# A minibinder for the Activator of Hsp90 ATPase homologue 1/2-like C-terminal domain

A phenylalanine on a target loop is the landmark of this site, where aromatic side chains from the binder's first and second helices converge. The target is Activator of Hsp90 ATPase homologue 1/2-like C-terminal domain-containing protein, possibly one domain of it, and the binder has 79 residues. All structures and binding outcomes here are computed predictions, not measurements.

Target sequence: MNHHASKQELVITRVFDYPVDLVWDAWTDPSLVMKWWGPAHFSSPSCKIDLREGGSYLFCMRAPESFGGQDYYSAGVYKRIVPQQRLEFTQILSDAEGNAVKPSDVGMPEDFPAVVDFVIDFISKGDQTELIIRESNWSPGPMADNAVTGMNQSLDKLAASLV

Starting binder: KSYKGLILYYYWNAEFAKVNLKEAKAELKENGGKSEELKIYIKELKLAIKIAKAKFKIAFKLQKKVERIEAGEEVSDND

This is the structural model for those sequences.
């Protein structure tokens, strides 16, 4: 076993029965993001987006009360924006003001990534959209598997929100 | 000190194992209950769920104690 296990890229592919402009809006309009961000049973009570290269975002997911009703913030910076085709951005754990939170300071395992690099491709297929999400800097293992499961649960909610 | 991350981590560990458990049980049923490997896997998943739930409860209790301390509340060692 390599002591410095290689980082891996997570790839999540989904097809939505909606045109690309609707799926793009679901990722870039704060009021729409608030309808779906977070895995099953989580809600999203706030969202801020400065949609420009170098702009920042702040997403929030709220756990159900049975898990304490805790708010978890994700923040980052947009690196590249190709309208209705591609988003590239960073993601960190943050406080409510968007300040970085070291994962170990909130009890995440030592190999939880401090920064995840996202590349999202929006591929128009007429009345459908193929969404390809690539997440870099994950260590292989249960945390990476959980990130895939959590994102797919969120994307199920995204699909439902477009009805 | 914050345990918010561990709460989320163990919640997701339990949920992931529950998904795999549902699928493994369905597969065993389709095989007429005849796969010893699948029976062992099901037992492992049930144990993993139990462990993740126990660790979640501990992290949750610790986080609530931290929140009371940060709010300026007096907490006893028995809380």
């Amino acid at each position: 076993m390599n002591h410095h296990a290689s980082k891996q890229e997570l790839v999540i592919t989904r097809v939505f029965d909606y045109p690309v402009d609707l799926v793009w809006d679901a990722w870039t309009d704060p009021s729409l993001v608030m309808k779906w961000w977070g895995p099953a049973h989580f809600s999203s009570p706030s969202c801020k987006i400065d949609l420009r290269e170098g702009g920042s975002y702040l997403f929030c997911m709220r756990a159900p009360e049975s898990f304490g009703g805790q708010d978890y913030y994700s923040a980052g910076v947009y690196k590249r924006i190709v309208p209705q085709q591609r988003l590239e951005f960073t993601q960190i754990l943050s406080d409510a003001e968007g300040n970085a939170v070291k994962p170990s300071d909130v009890g995440m395992p030592e190999d939880f990534p401090a920064v995840v690099d996202f590349v999202i491709d929006f591929i128009s297929k007429g009345d459908q959209t193929e969404l390809i999400i690539r997440e870099s800097n994950w260590s292989p293992g249960p945390m990476a598997d959980n990130a895939v499961t959590g994102m797919n649960q969120s994307l199920d909610k995204l699909a439902a929100s477009l009805v | 000190k914050s345990y918010k991350g561990l709460i989320l981590y163990y919640y997701w560990n339990a949920e992931f194992a529950k998904v795999n458990l549902k699928e493994a049980k369905a597969e065993l049923k389709e095989n007429g209950g005849k796969s010893e490997e699948l029976k062992i896997y099901i037992k492992e998943l049930k144990l993993a769920i139990k462990i993740a739930k126990a660790k979640f409860k501990i992290a949750f209790k610790l986080q609530k104690k931290v929140e009371r301390i940060e709010a300026g509340e007096e907490v006893s060692d028995n809380d």

That landmark, target Phe67, initially meets binder Tyr11, Phe56 and Phe60. The binder's first helix makes most of the other contacts. Each trial modifies the parent, meaning the best design so far.

## 1. L8A

Scoring L8A suggests poorer binding to the target, so the parent stays. Binder Leu8, in the first helix, nestles against target Phe42, Met61 and Tyr72, whereas the alanine variant cannot be placed reliably. A methyl group is probably too small to cover this hydrophobic patch.

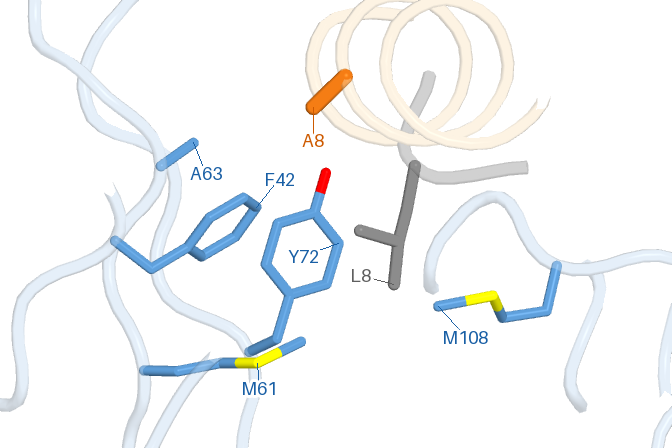
L8A, with the old side chain in gray, the new one in orange, and target residues including Phe42, Met61 and Tyr72 in blue. Dashes in these pictures mark polar contacts in a single prediction; the description keeps to bonds found in a majority of the models.

## 2. S2T/I7E

Bearing S2T/I7E, the binder is predicted to bind less strongly, and neither substitution is kept. Binder Ser2, in a loop, grazes target Asp105 to Gly107, while binder Ile7 brushes target Phe67, Gln70 and Tyr72. The variant has no dependable binding geometry. A carboxylate beside those aromatic rings may be unfavorable, but the two effects cannot be separated.

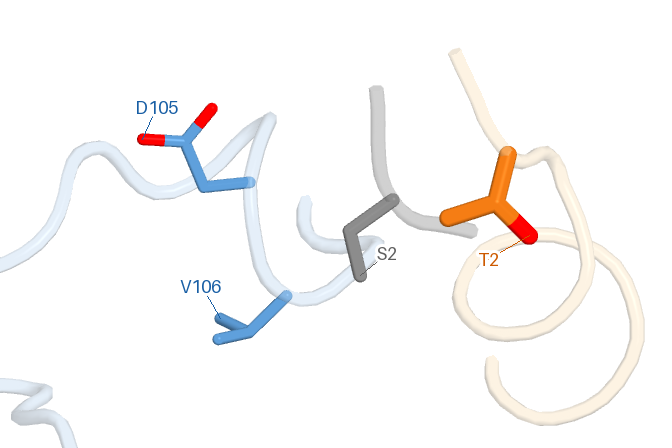
S2T beside target Asp105 and Val106.

## 3. L6F

What L6F produces in the model is essentially unaltered binding, and the parent keeps Leu6. Both side chains rest against target Gly107, and the variant adds a hydrogen bond between the two backbones there. The larger ring finds no new partner, which may explain the lack of gain.

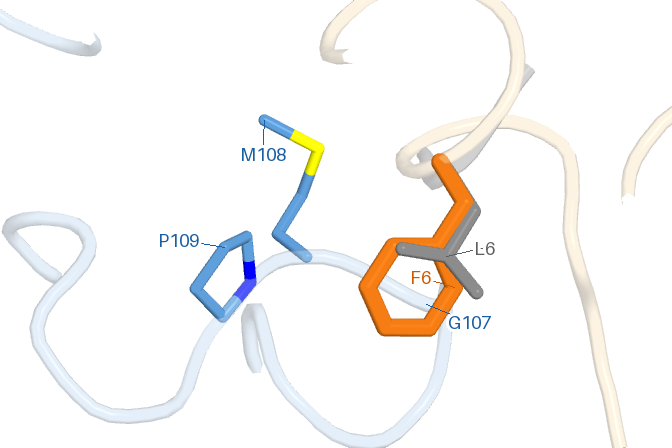
L6F beside target Gly107, Met108 and Pro109.

## 4. E67H

Modelling E67H suggests poorer binding, so the glutamate stays. Binder Glu67, in the second helix, hydrogen-bonds to target Gln70, and with histidine no convincing complex emerges. The ring may lack the reach or geometry to replace the carboxylate.

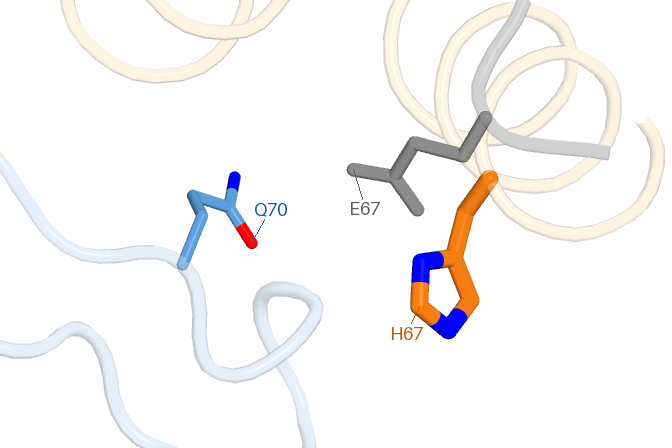
E67H beside target Gln70.

## 5. W12M

With W12M, the binder is predicted to bind more strongly, and it becomes the parent. Binder Trp12 lies against target Pro39, Asn146 and Gly150; methionine keeps the first two and trades Gly150 for Thr149. Elsewhere, binder Lys4 gains hydrogen bonds to the backbones of target Asp71 and Val106, and binder Tyr9 reaches target Pro142. A slim, flexible side chain may let the whole helix settle better than a rigid indole does.

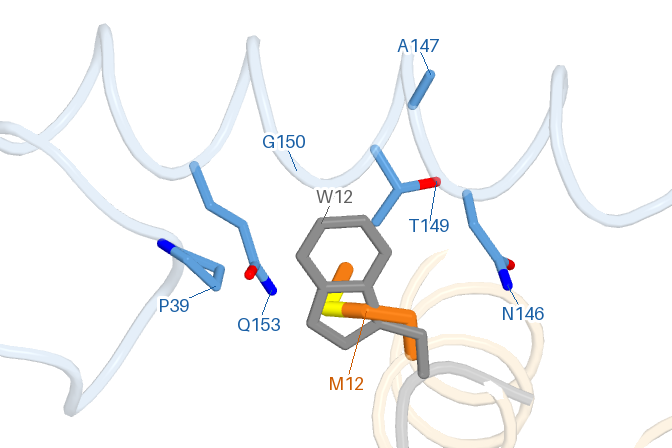
W12M among target Pro39, Asn146, Thr149 and Gly150.

## 6. Y11L/F60Y

Y11L/F60Y produces far weaker predicted binding and is dropped. In the parent, binder Tyr11 touches target Phe42 and Phe67 and hydrogen-bonds to the Ala40 backbone, while binder Phe60 covers target Phe67 and Gly68. The variant's placement is uncertain. Removing one ring and adding a hydroxyl to another plausibly disrupts this aromatic cluster, though neither substitution can be singled out.

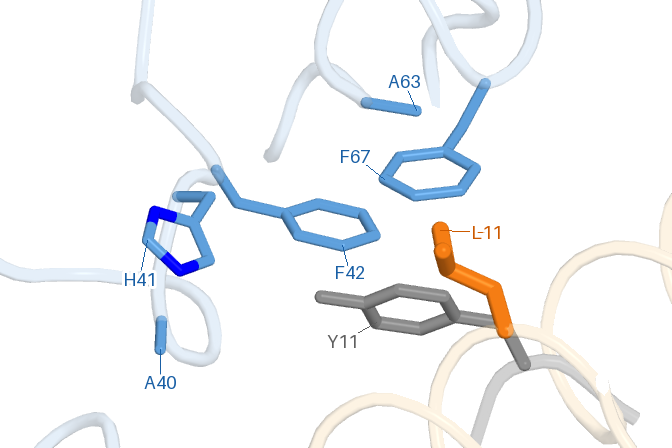
Y11L near target Ala40, Phe42 and Phe67.

## 7. L6Y

Scoring L6Y points to poorer binding, and Leu6 remains. Tyrosine still leans on target Gly107 but loses the backbone hydrogen bond that this parent makes there. Binder Ser2 leaves target Val106, and binder Lys4 loses its bonds to target Asp71 and Val106. Binder Phe16 gains target Asn146, Gly150 and Gln153, apparently too little to offset a loosened N-terminus.

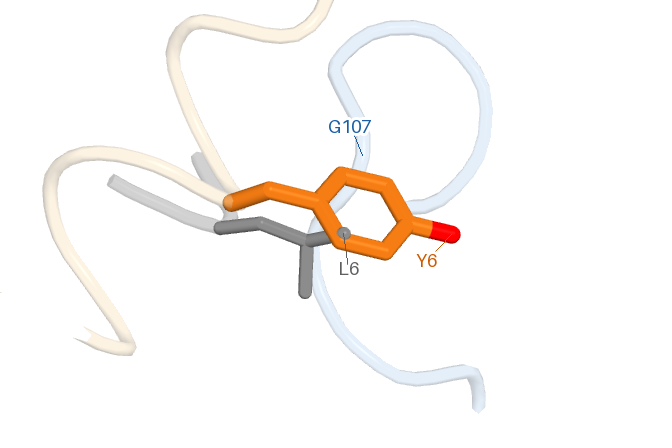
L6Y beside target Gly107.

## 8. I7M/F60K

Carrying I7M/F60K, the binder is expected to bind less strongly, so the parent stands. Binder position 7 remains marginal, skimming target Phe67 instead of Tyr72, while Lys60 makes no lasting contact where phenylalanine covered target Phe67 and Gly68. The binder shifts, gaining some first-helix packing but losing the bonds from its Lys4 to target Asp71 and Tyr72. Loss of the ring is a plausible cause, although this pair alone cannot establish it.

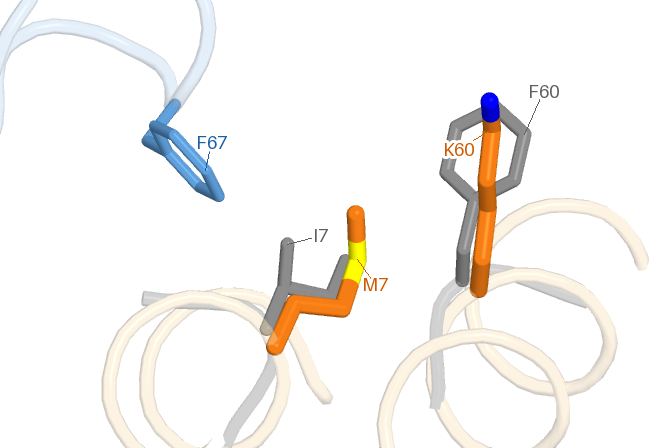
I7M/F60K near target Phe67, with the old binder laid onto the new pose.

## 9. L6F/N13G

What L6F/N13G yields is weaker computed binding, and the pair is set aside. Binder Phe6 still touches target Gly107, without the backbone bond, and binder Gly13 cannot replace the hydrogen bond from Asn13 to target Asn146. Glycine also tends to destabilize helices. Since L6F alone is neutral on an earlier parent, N13G is the likelier cause.

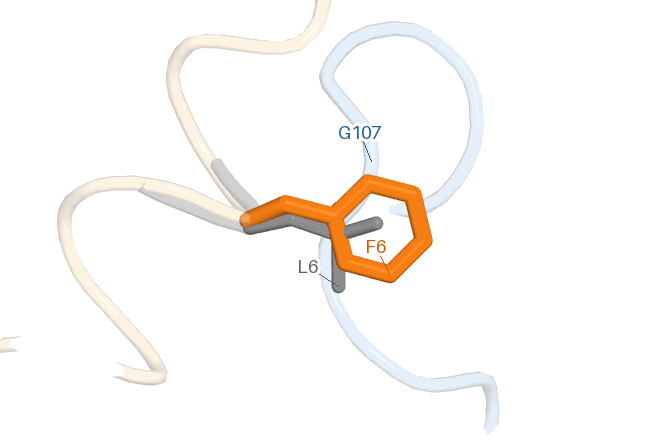
L6F beside target Gly107.

## 10. Y9M/F60R

Modelling Y9M/F60R suggests far poorer binding, and neither is carried forward. Binder Tyr9 spans target Pro109, Pro142 and Met143 and has a backbone hydrogen bond to Asn146; methionine retains only Pro109. Binder Arg60 preserves packing with target Phe67 and Gly68 and bonds to the Ser66 backbone. Binder Met12 and Phe16 lose target Asn146 and Asp145, respectively. The contacts do not settle which substitution costs more.

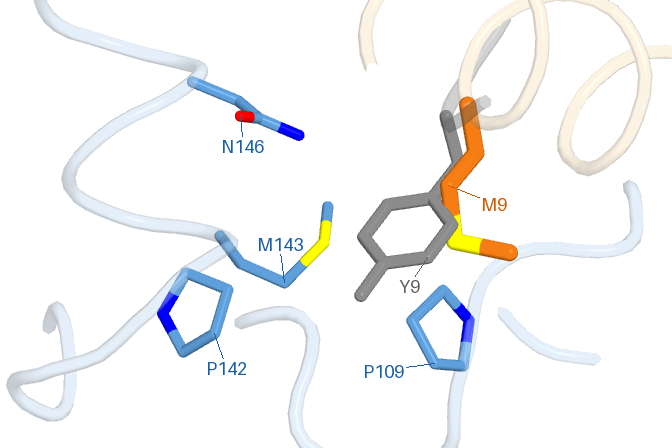
Y9M among target Pro109, Pro142, Met143 and Asn146.

## 11. I7M

Bearing I7M alone, the binder is predicted to bind more strongly and becomes the parent. Binder Ile7 only skims target Tyr72, whereas methionine lies against target Gln70, probably helped by its longer, unbranched chain. Trial 8 starts from the same parent, so its loss now points to F60K.

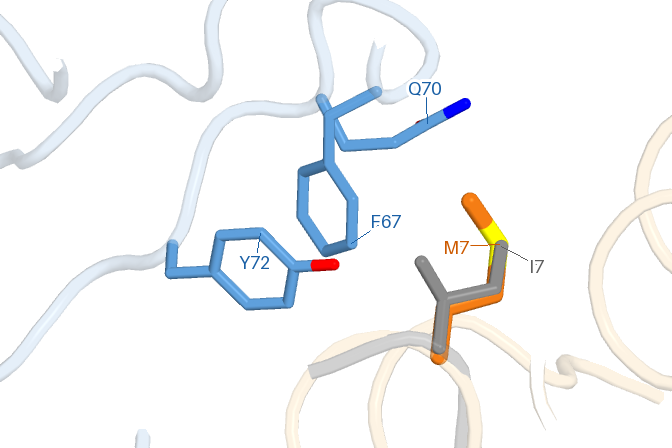
I7M near target Phe67, Gln70 and Tyr72.

## 12. G5L/Y11F

G5L/Y11F produces far weaker modelled binding and is not kept. Binder Gly5 shares a backbone hydrogen bond with target Val106; leucine replaces it with side-chain contact to Tyr72 and Val106. Binder Phe11 keeps target Phe67 but loses Phe42, and binder Ser2 and Lys4 also lose contacts. Leucine may wedge the backbones apart, though the missing hydroxyl at position 11 could matter too.

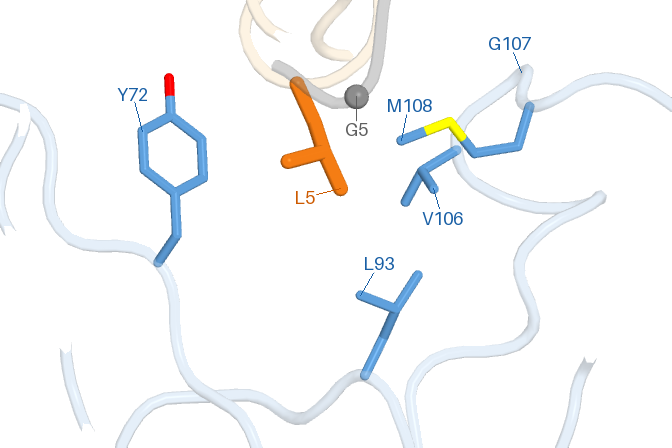
G5L among target Tyr72, Leu93, Val106 and Met108.

## 13. E15V/F16T

Scoring E15V/F16T suggests better binding, and both substitutions enter the parent. Binder Val15 gives up the glutamate's hydrogen bond to target Gln153. Binder Thr16 keeps contact with target Asp145 and adds hydrogen bonds to Asn146 and Thr149, while binder Leu8 gains target Phe67. A small hydroxyl side chain seems suited to this polar helix face, but the credit belongs to the pair.

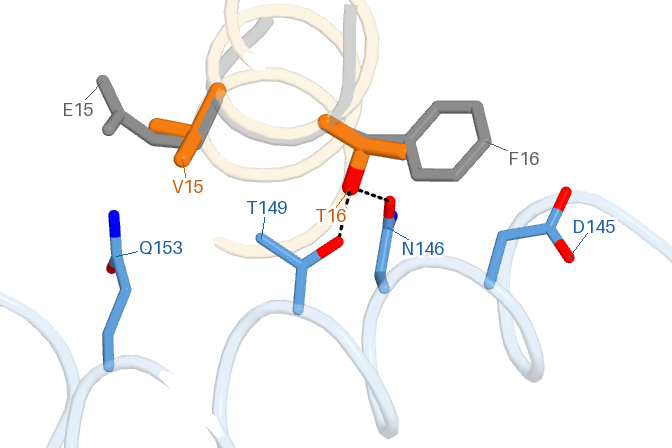
E15V/F16T facing target Asp145, Asn146, Thr149 and Gln153.

## 14. Y11I/Q63R

With Y11I/Q63R, the binder is expected to bind less strongly, so the parent stays. Binder Ile11 still meets target Phe42 and Phe67, and binder Arg63, in the second helix, turns a glancing contact with target Gln70 into a hydrogen bond. Despite some added packing farther along the first helix, binder Lys4 loses target Gln70, and binder Met7 and Leu8 lose target Phe67. Isoleucine may replace the ring poorly, or arginine may disturb its neighbors.

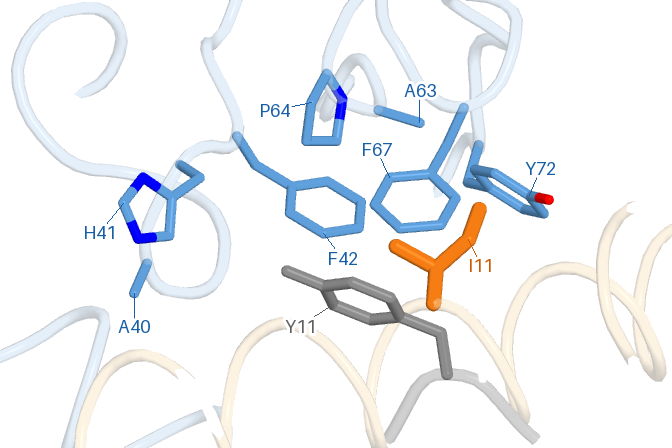
Y11I among target His41, Phe42, Phe67 and Tyr72.

## 15. Y9K

What Y9K produces is roughly unaltered predicted binding, and the parent keeps Tyr9. Lysine only grazes target Pro109 and Asn146, giving up the tyrosine's packing and backbone bond. Binder Met7 moves to target Gln70 from Phe67, which binder Leu8 and Phe60 also leave. The contacts do not explain this tolerance. It does caution against blaming trial 10 simply on losing the tyrosine.

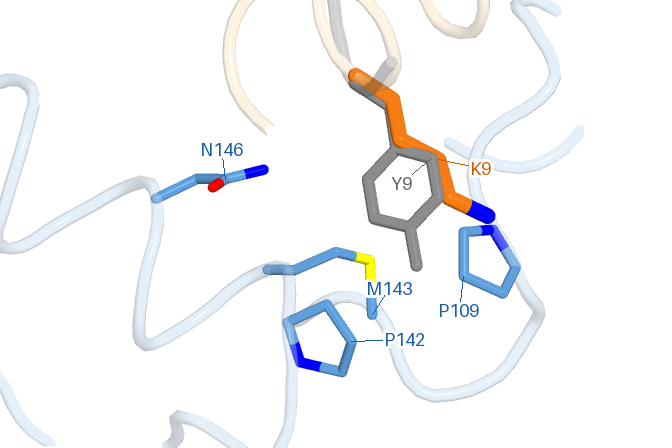
Y9K among target Pro109, Pro142, Met143 and Asn146.

## The best design

The best design comes from trial 13 and carries I7M/W12M/E15V/F16T. It is predicted to bind far better than the start, with a confidently modelled interface.

Final binder: KSYKGLMLYYYMNAVTAKVNLKEAKAELKENGGKSEELKIYIKELKLAIKIAKAKFKIAFKLQKKVERIEAGEEVSDND

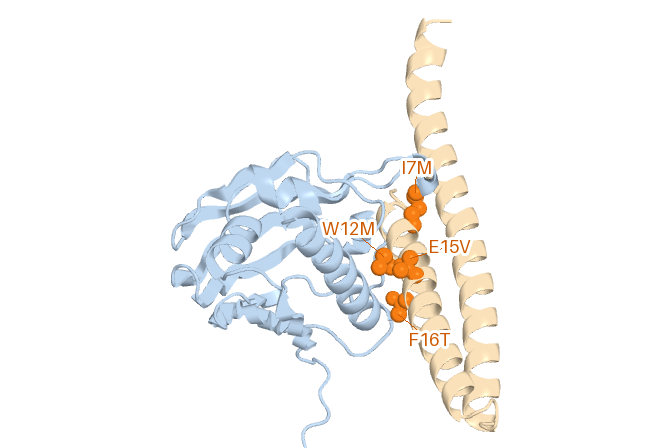
The final complex, with the target in pale blue, the binder in pale orange and the I7M/W12M/E15V/F16T side chains as orange spheres.

## What this target wants

The predictions favor hydrophobic cover for target Phe42, Met61, Phe67 and Tyr72, supplied by binder Met7, Leu8, Tyr11, Phe56 and Phe60. Single substitutions support methionine over isoleucine at binder position 7, leucine over alanine at 8, and methionine over tryptophan at 12, beside target Pro39. Every variant replacing binder Tyr11 or Phe60 fares worse, though always with a second substitution, and Phe56 is untested.

Around this core, they favor close backbone approach and polar pairing: binder Gly5 against target Val106, binder Lys4 by target Asp71 and Tyr72, and binder Asn13 and Thr16 facing target Asn146, with Thr16 tested only alongside Val15. Binder position 9 tolerates lysine, and position 6 tolerates phenylalanine in the starting design.

They argue against tyrosine at binder position 6 and histidine at 67, although the glutamate's hydrogen bond is absent from the final model. They also disfavor a positive charge at 60 and, less certainly, bulk at 5, an acid at 7 and glycine at 13.